Student: The target is a DUF4259 domain-containing protein from Streptosporangiales. Its site sets greasy and aromatic side chains beside acidic ones, partly on helices and partly on loops. How can a 72-residue minibinder cover the nonpolar surface while accommodating those charges?

Target: MGAWDYGPFDNDGALDLLGELDGVDDVAAAVTRAMREMLDADDYIEGPDMSGAVAVACLVAARRSRSPEAGNASTWLTANPFDVSDDLRKLAAETLERALRPDDNELYDLWAEAEALDIWTTRLQPYRTALR

Starting binder: MSEEVEELLEEARRFIREALESGDMSIAVIAFRIAQIKRRVARRAEDEETREEAYDILEELLEELKERAEAQ

Tutor: We can compare swaps in the binder, bearing in mind that every structure and binding effect here is computed, not measured. Initially, the binder's S26 hydrogen-bonds to target Y6, and its second helix supplies the other contacts. Binder A28, V29 and R33 meet the target's N-terminal loop, while F32 lies between that loop and target L107, L110 and W111. Binder A31, A35, Q36, K38 and R39 line the same target helix. Each candidate is built on and compared with the template, the best design so far.

Student: Does K38L/R39Q retain less affinity than the starting template?

Tutor: Yes, far less is predicted. Binder K38 forms a salt bridge with target E113, while R39 hydrogen-bonds to target Y44 and rests against E106 and L110. The candidate has no reliable docking arrangement. Removing both positive charges beside an acidic surface may be responsible.

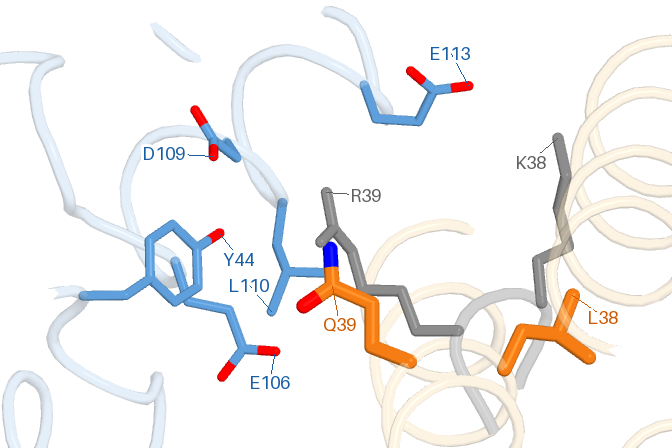
K38L/R39Q near target Y44, E106, L110 and E113, with old side chains gray, new ones orange and target residues blue. Here and below, any dashes link polar atoms that lie close in one sampled model; the text follows the consensus of the predictions, so the two can differ.

Student: Does A35Q/K38E enhance binding?

Tutor: No, predicted binding falls sharply. Both original residues contact target E113, and the new complex is too uncertain to read. Glutamine may crowd the space alanine occupies, and glutamate may repel E113.

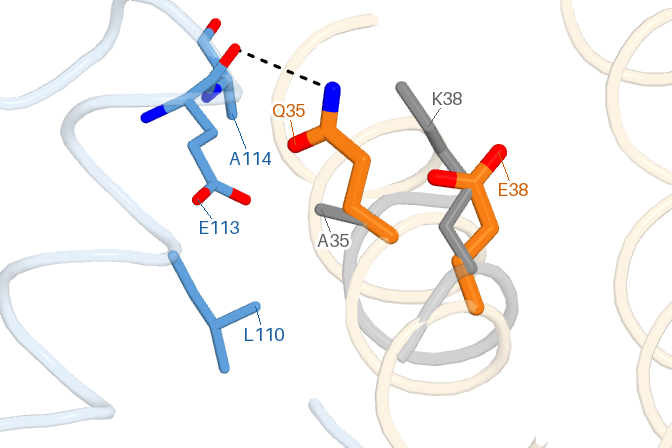
A35Q/K38E near target L110, E113 and A114.

Student: Assess whether A31I/F32V damages binding.

Tutor: It does; modelled binding suffers badly. I31 still meets target A114, but V32 keeps only target L110 and W111, losing A3 and L107. Binder V29 gains target W111, while A35 and K38 lose target E113. Valine probably lacks the ring's reach, though added bulk at 31 could also matter.

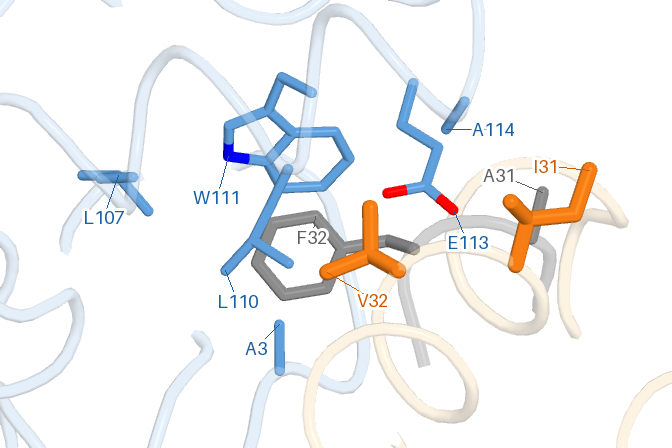
A31I/F32V near target A3, L107, L110, W111 and A114.

Student: Is less affinity retained with A31W/R33E?

Tutor: Yes, much less is expected. W31 keeps target A114, and E33 keeps arginine's contacts with target G2 and the A3 backbone. Again binder V29 gains target W111 while A35 and K38 lose target E113. Both candidates that enlarge position 31 show this shift, suggesting that bulk there displaces the helix.

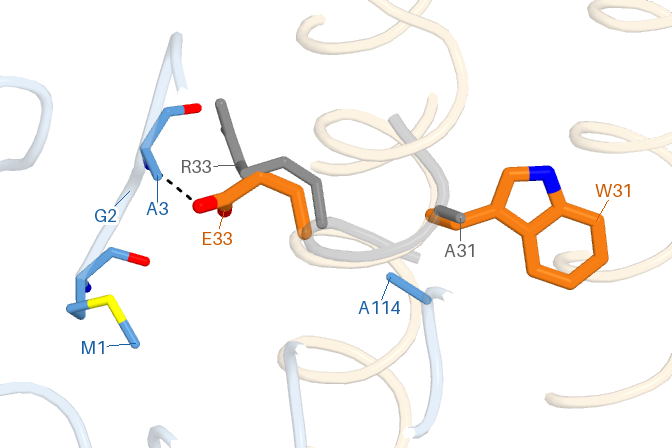
A31W/R33E near target G2, A3 and A114.

Student: Does F32I/A35L improve binding?

Tutor: No, computed binding is far weaker, and the binder has no dependable placement. Isoleucine cannot reproduce a flat ring's packing, and leucine may be too large beside target E113. Either could contribute.

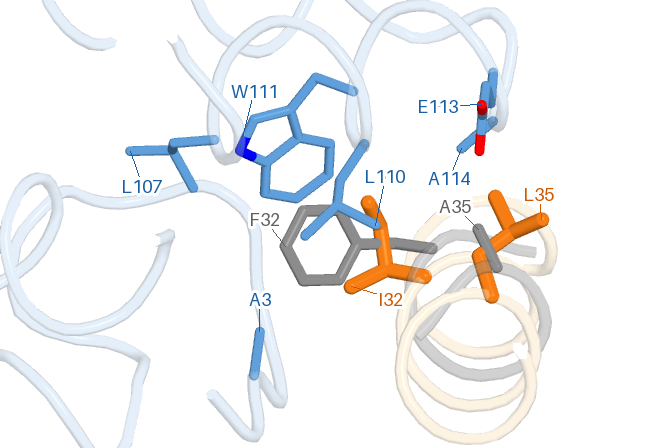
F32I/A35L near target L107, L110, W111 and E113.

Student: Does F32L/R33H do any damage?

Tutor: It does; predicted binding declines. L32 keeps target L110 and W111 but loses A3 and L107, and H33 gives up arginine's hold on the target loop. Binder Q36 gains a hydrogen bond to the target's M1 backbone, and R39 a salt bridge with target D109, apparently without making up the loss.

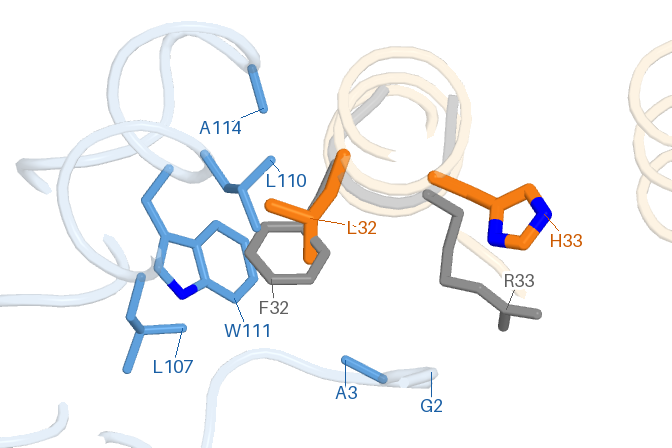
F32L/R33H near target G2, A3, L107, L110 and W111.

Student: Does R33L/R39Q hold less affinity than the template?

Tutor: Yes, far less in the prediction, with no trustworthy bound arrangement. The swaps remove the arginines that hydrogen-bond to the target's A3 backbone and Y44. Losing polar contacts at two separate places may leave the helix poorly anchored.

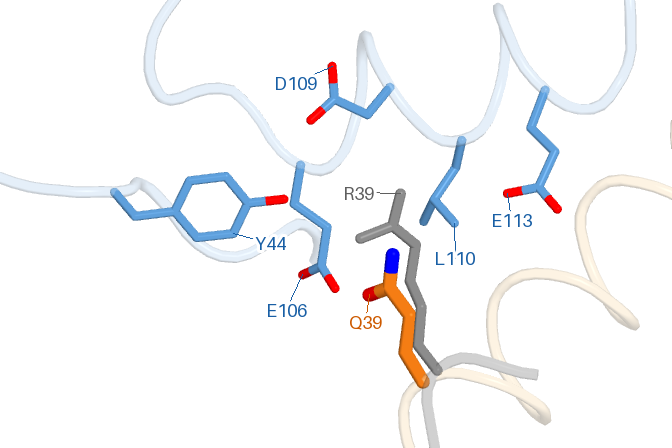
R39Q near target Y44, E106, L110 and E113.

Student: Is binding enhanced by F32I/R33M?

Tutor: No, it is expected to drop steeply. How this candidate would dock is unresolved. Both replacements are hydrophobic, but neither supplies the aromatic face against target W111 or a side-chain hydrogen bond donor for the target loop.

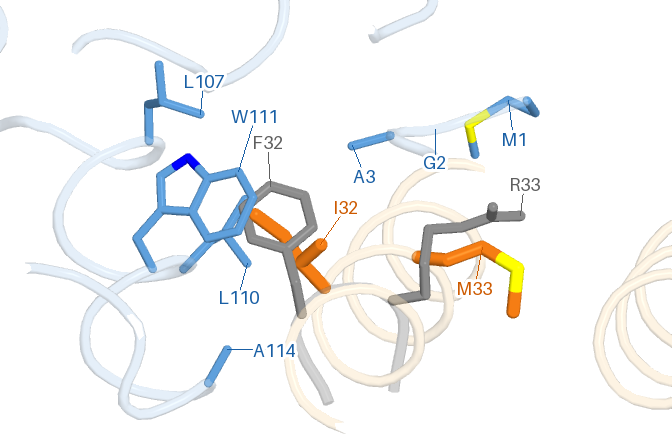
F32I/R33M near target G2, A3, L107, L110 and W111.

Student: Assess whether S26E/Q36E harms binding.

Tutor: It doesn't; predicted binding improves, and this becomes the template. E26 keeps serine's hydrogen bond to target Y6 and also lies against that residue. E36 keeps target L110 and adds M1, while binder R43 gains a salt bridge with target E106. Glutamate's carbon stem can cover nonpolar surface, which may help, but neither swap earns the credit alone.

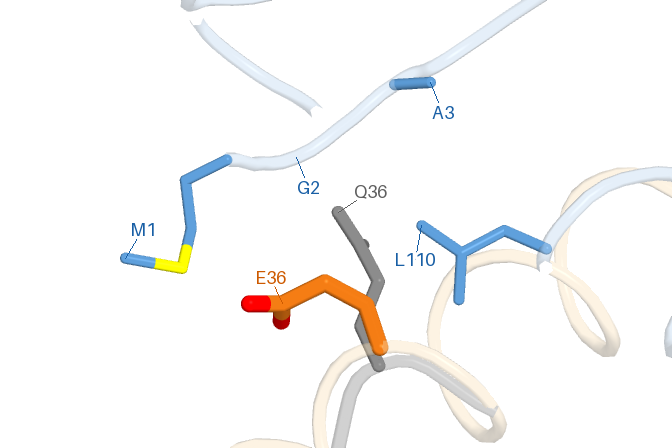
Q36E near target M1, G2, A3 and L110.

Student: Does A28P/V29I retain less affinity?

Tutor: No, it is predicted to hold more, so both swaps carry forward. P28 keeps alanine's contact with target Y6. I29 keeps valine's contacts with target W4, D5 and Y6 and also reaches W111. Its extra carbon may fill space among the aromatic rings, while proline may steady the start of the helix.

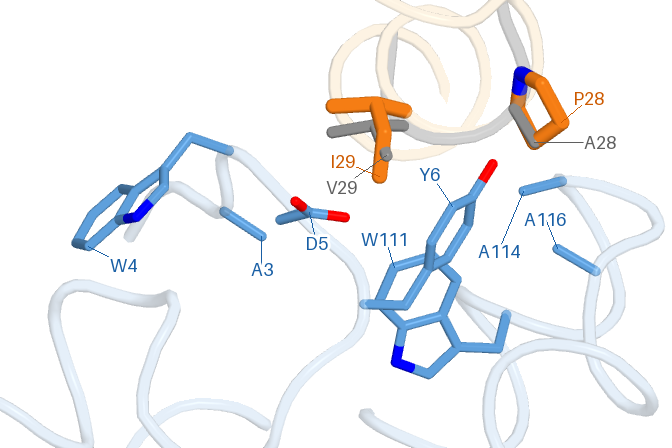
A28P/V29I near target W4, D5, Y6 and W111.

Student: Does F32A/R39A strengthen binding?

Tutor: No, modelled binding weakens greatly. In this template F32 touches target M1, A3, L107, L110 and W111, whereas A32 meets only W111. A39 loses target Y44 and L110 and just grazes E106. Methyl groups seem too short to fill either site.

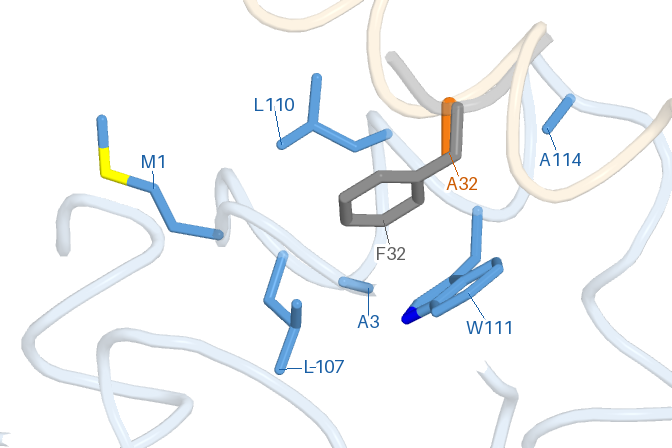
F32A near target M1, A3, L107, L110 and W111.

Student: Is I29F/R33L damaging?

Tutor: It is; predicted binding suffers heavily. F29 keeps isoleucine's partners and adds target A3, but binder E26 loses its hold on target Y6. Position 33 only brushes target G2, before and after. The larger ring may disturb the fit along the loop, so touching more residues need not help.

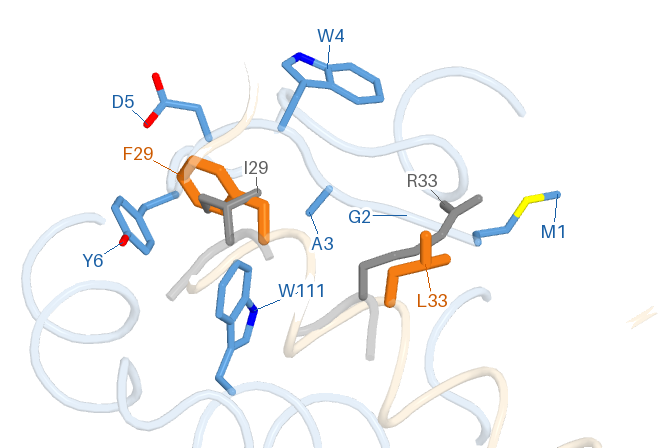
I29F/R33L near target G2, A3, W4, D5, Y6 and W111.

Student: Does E26K/E36L retain less affinity?

Tutor: No, computed affinity is about the same, and the template stays. K26 trades the contacts with target Y6 for a salt bridge with D5. L36 covers target M1 and L110 as glutamate does, suggesting that position 36 contributes through packing more than charge.

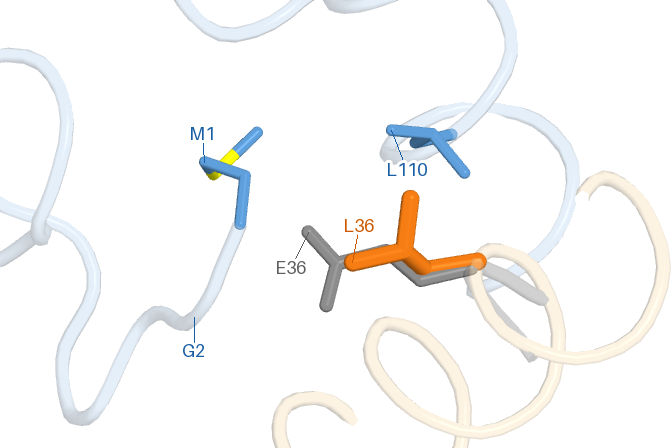
E36L near target M1, G2 and L110.

Student: Does P28A/F32H enhance binding?

Tutor: No, it reduces predicted binding. A28 still meets target Y6, but H32 keeps only target L110 and W111, losing M1, A3 and L107. An unfavorable approach between binder E59 and target E113 also disappears. The smaller, more polar ring probably suits this greasy patch less well, though losing proline may contribute.

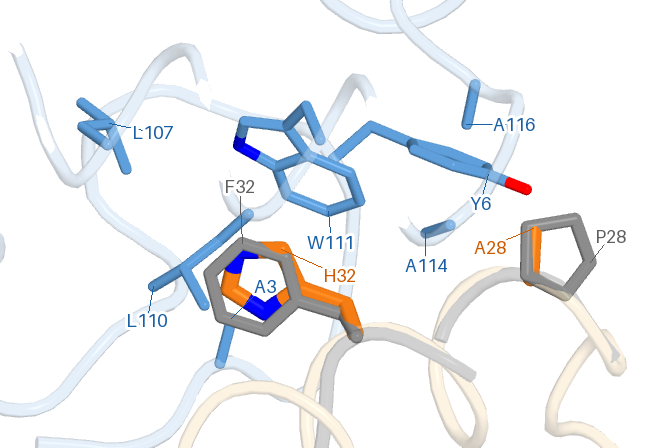
P28A/F32H near target Y6, L107, L110 and W111.

Student: Assess whether F32I/K38E damages binding.

Tutor: It does, severely, in the model. I32 likewise keeps only target L110 and W111, and E38 loses lysine's salt bridge with target E113. Binder R33 regains its hydrogen bond to the target's A3 backbone and E59 no longer approaches target E113, but these gains appear too small to compensate.

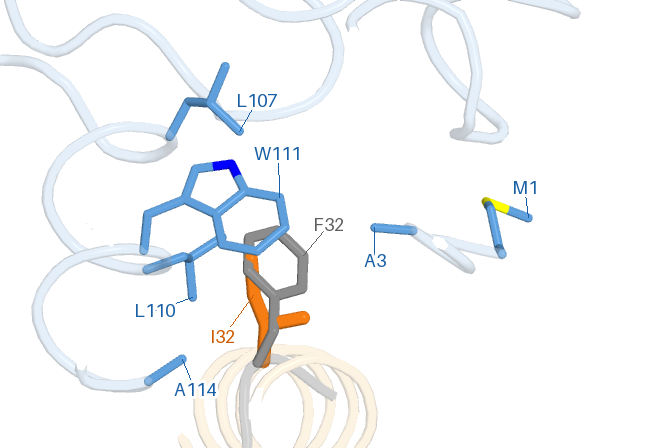
F32I near target M1, A3, L107, L110 and W111.

Student: Does A19R/R39H hold less affinity than the template?

Tutor: No, more is predicted, and it becomes the new template. R19, in the binder's first helix, grazes target W4 where alanine makes no lasting contact. H39 gives up target Y44 and keeps L110, while nestling against and hydrogen-bonding to both E106 and E113. The K38 salt bridge with target E113 goes, as does binder E59's close approach to that acid. Histidine's fit between the acids is a plausible cause, though the swaps are not separated.

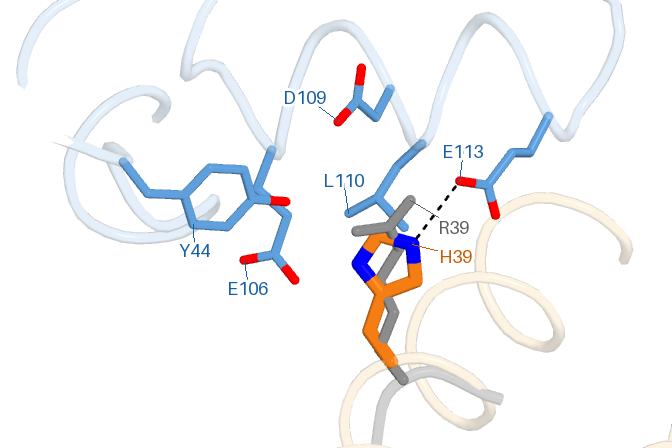
R39H near target Y44, E106, L110 and E113.

Student: Is binding enhanced by A35V/E36K?

Tutor: No, a large loss is predicted, with no credible docked structure. In the template, A35 sits against target E113 and E36 against target M1 and L110. Branched valine may crowd the interface, or lysine may sit poorly there.

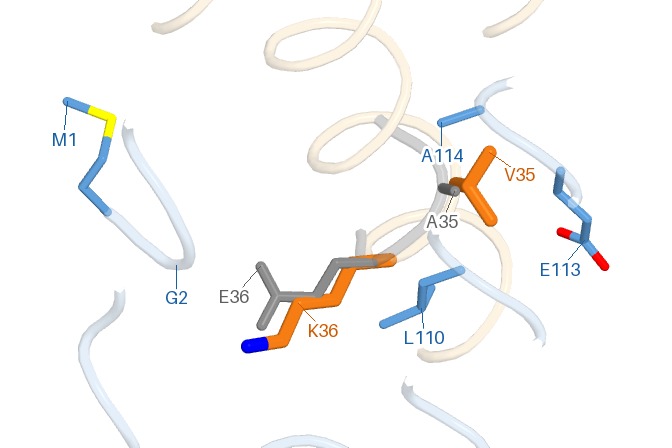
A35V/E36K near target M1, L110 and E113.

Student: Does E18G/M25L harm binding?

Tutor: It doesn't; predicted binding is stable, and the template is kept. Position 18 lies in the binder's first helix and 25 in the following loop. Neither holds a contact with the target before or after, which likely explains the indifference.

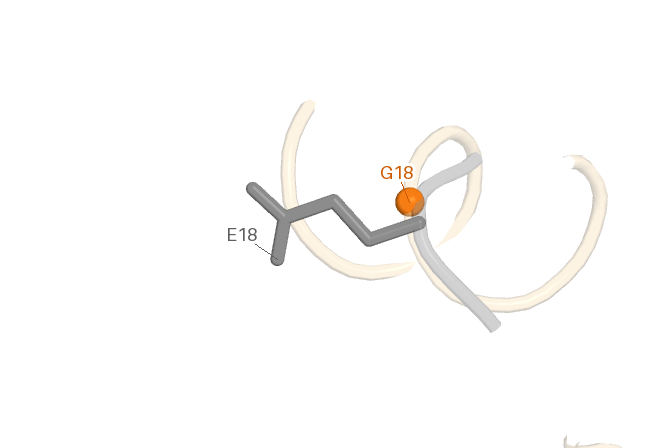
E18G, with no target residue close enough to be drawn.

Student: Does E46K/E70A retain less affinity?

Tutor: No, it is expected to retain about the same, so the template stands. These binder positions, in a loop and the third helix, stay clear of the target, and their charges seem to matter little here.

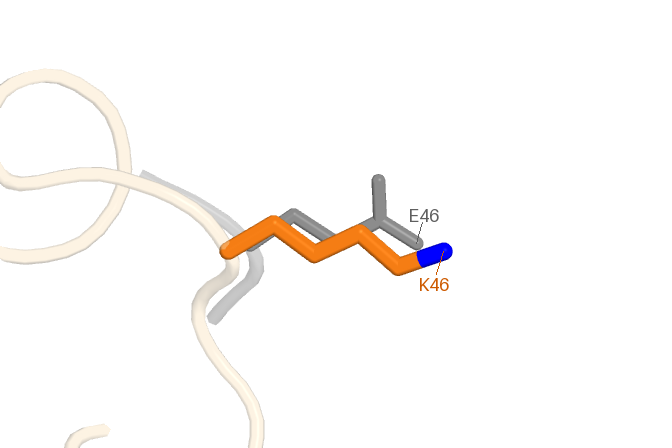
E46K, with no target residue close enough to be drawn.

Student: Which design comes out best overall?

Tutor: The one carrying A19R/S26E/A28P/V29I/Q36E/R39H. It is predicted to bind far better than the start, with a confidently modelled interface.

Final binder: MSEEVEELLEEARRFIRERLESGDMEIPIIAFRIAEIKHRVARRAEDEETREEAYDILEELLEELKERAEAQ

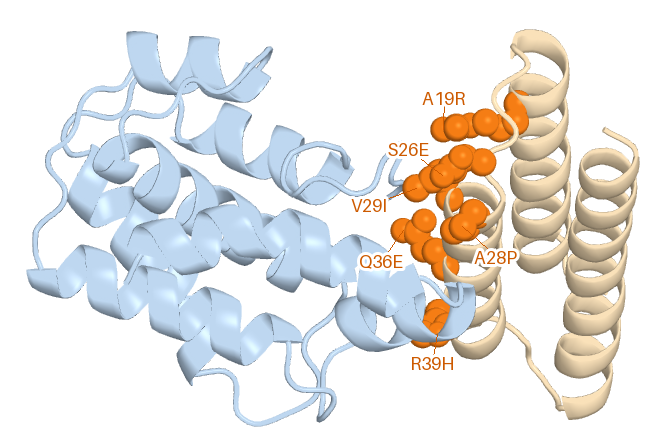
The whole final complex, with the target pale blue, the binder pale orange and side chains that differ from the start as orange spheres.

Student: What does this target want from a binder?

Tutor: The predictions favor a helix with a hydrophobic center and polar edges. Phenylalanine at binder position 32 spans target A3, L107, L110 and W111; every candidate replacing it fares worse, though always with a second swap. Proline at 28 and isoleucine at 29 suit the aromatic surface around target W4, Y6 and W111. Small alanines at 31 and 35 fit against target A114 and E113.

At the edges, the predictions favor glutamate at 26 for target Y6, with lysine reaching D5 as an alternative, and a side chain such as glutamate or leucine at 36 to cover target M1 and L110. Histidine at 39 and arginine at 43 supply hydrogen bonding and positive charge for the target's acids. With the caution that all swaps come in pairs, they argue against bulk at 31 or 35, phenylalanine at 29, glutamate at 38, glutamine or alanine at 39, and giving up the phenyl ring at 32.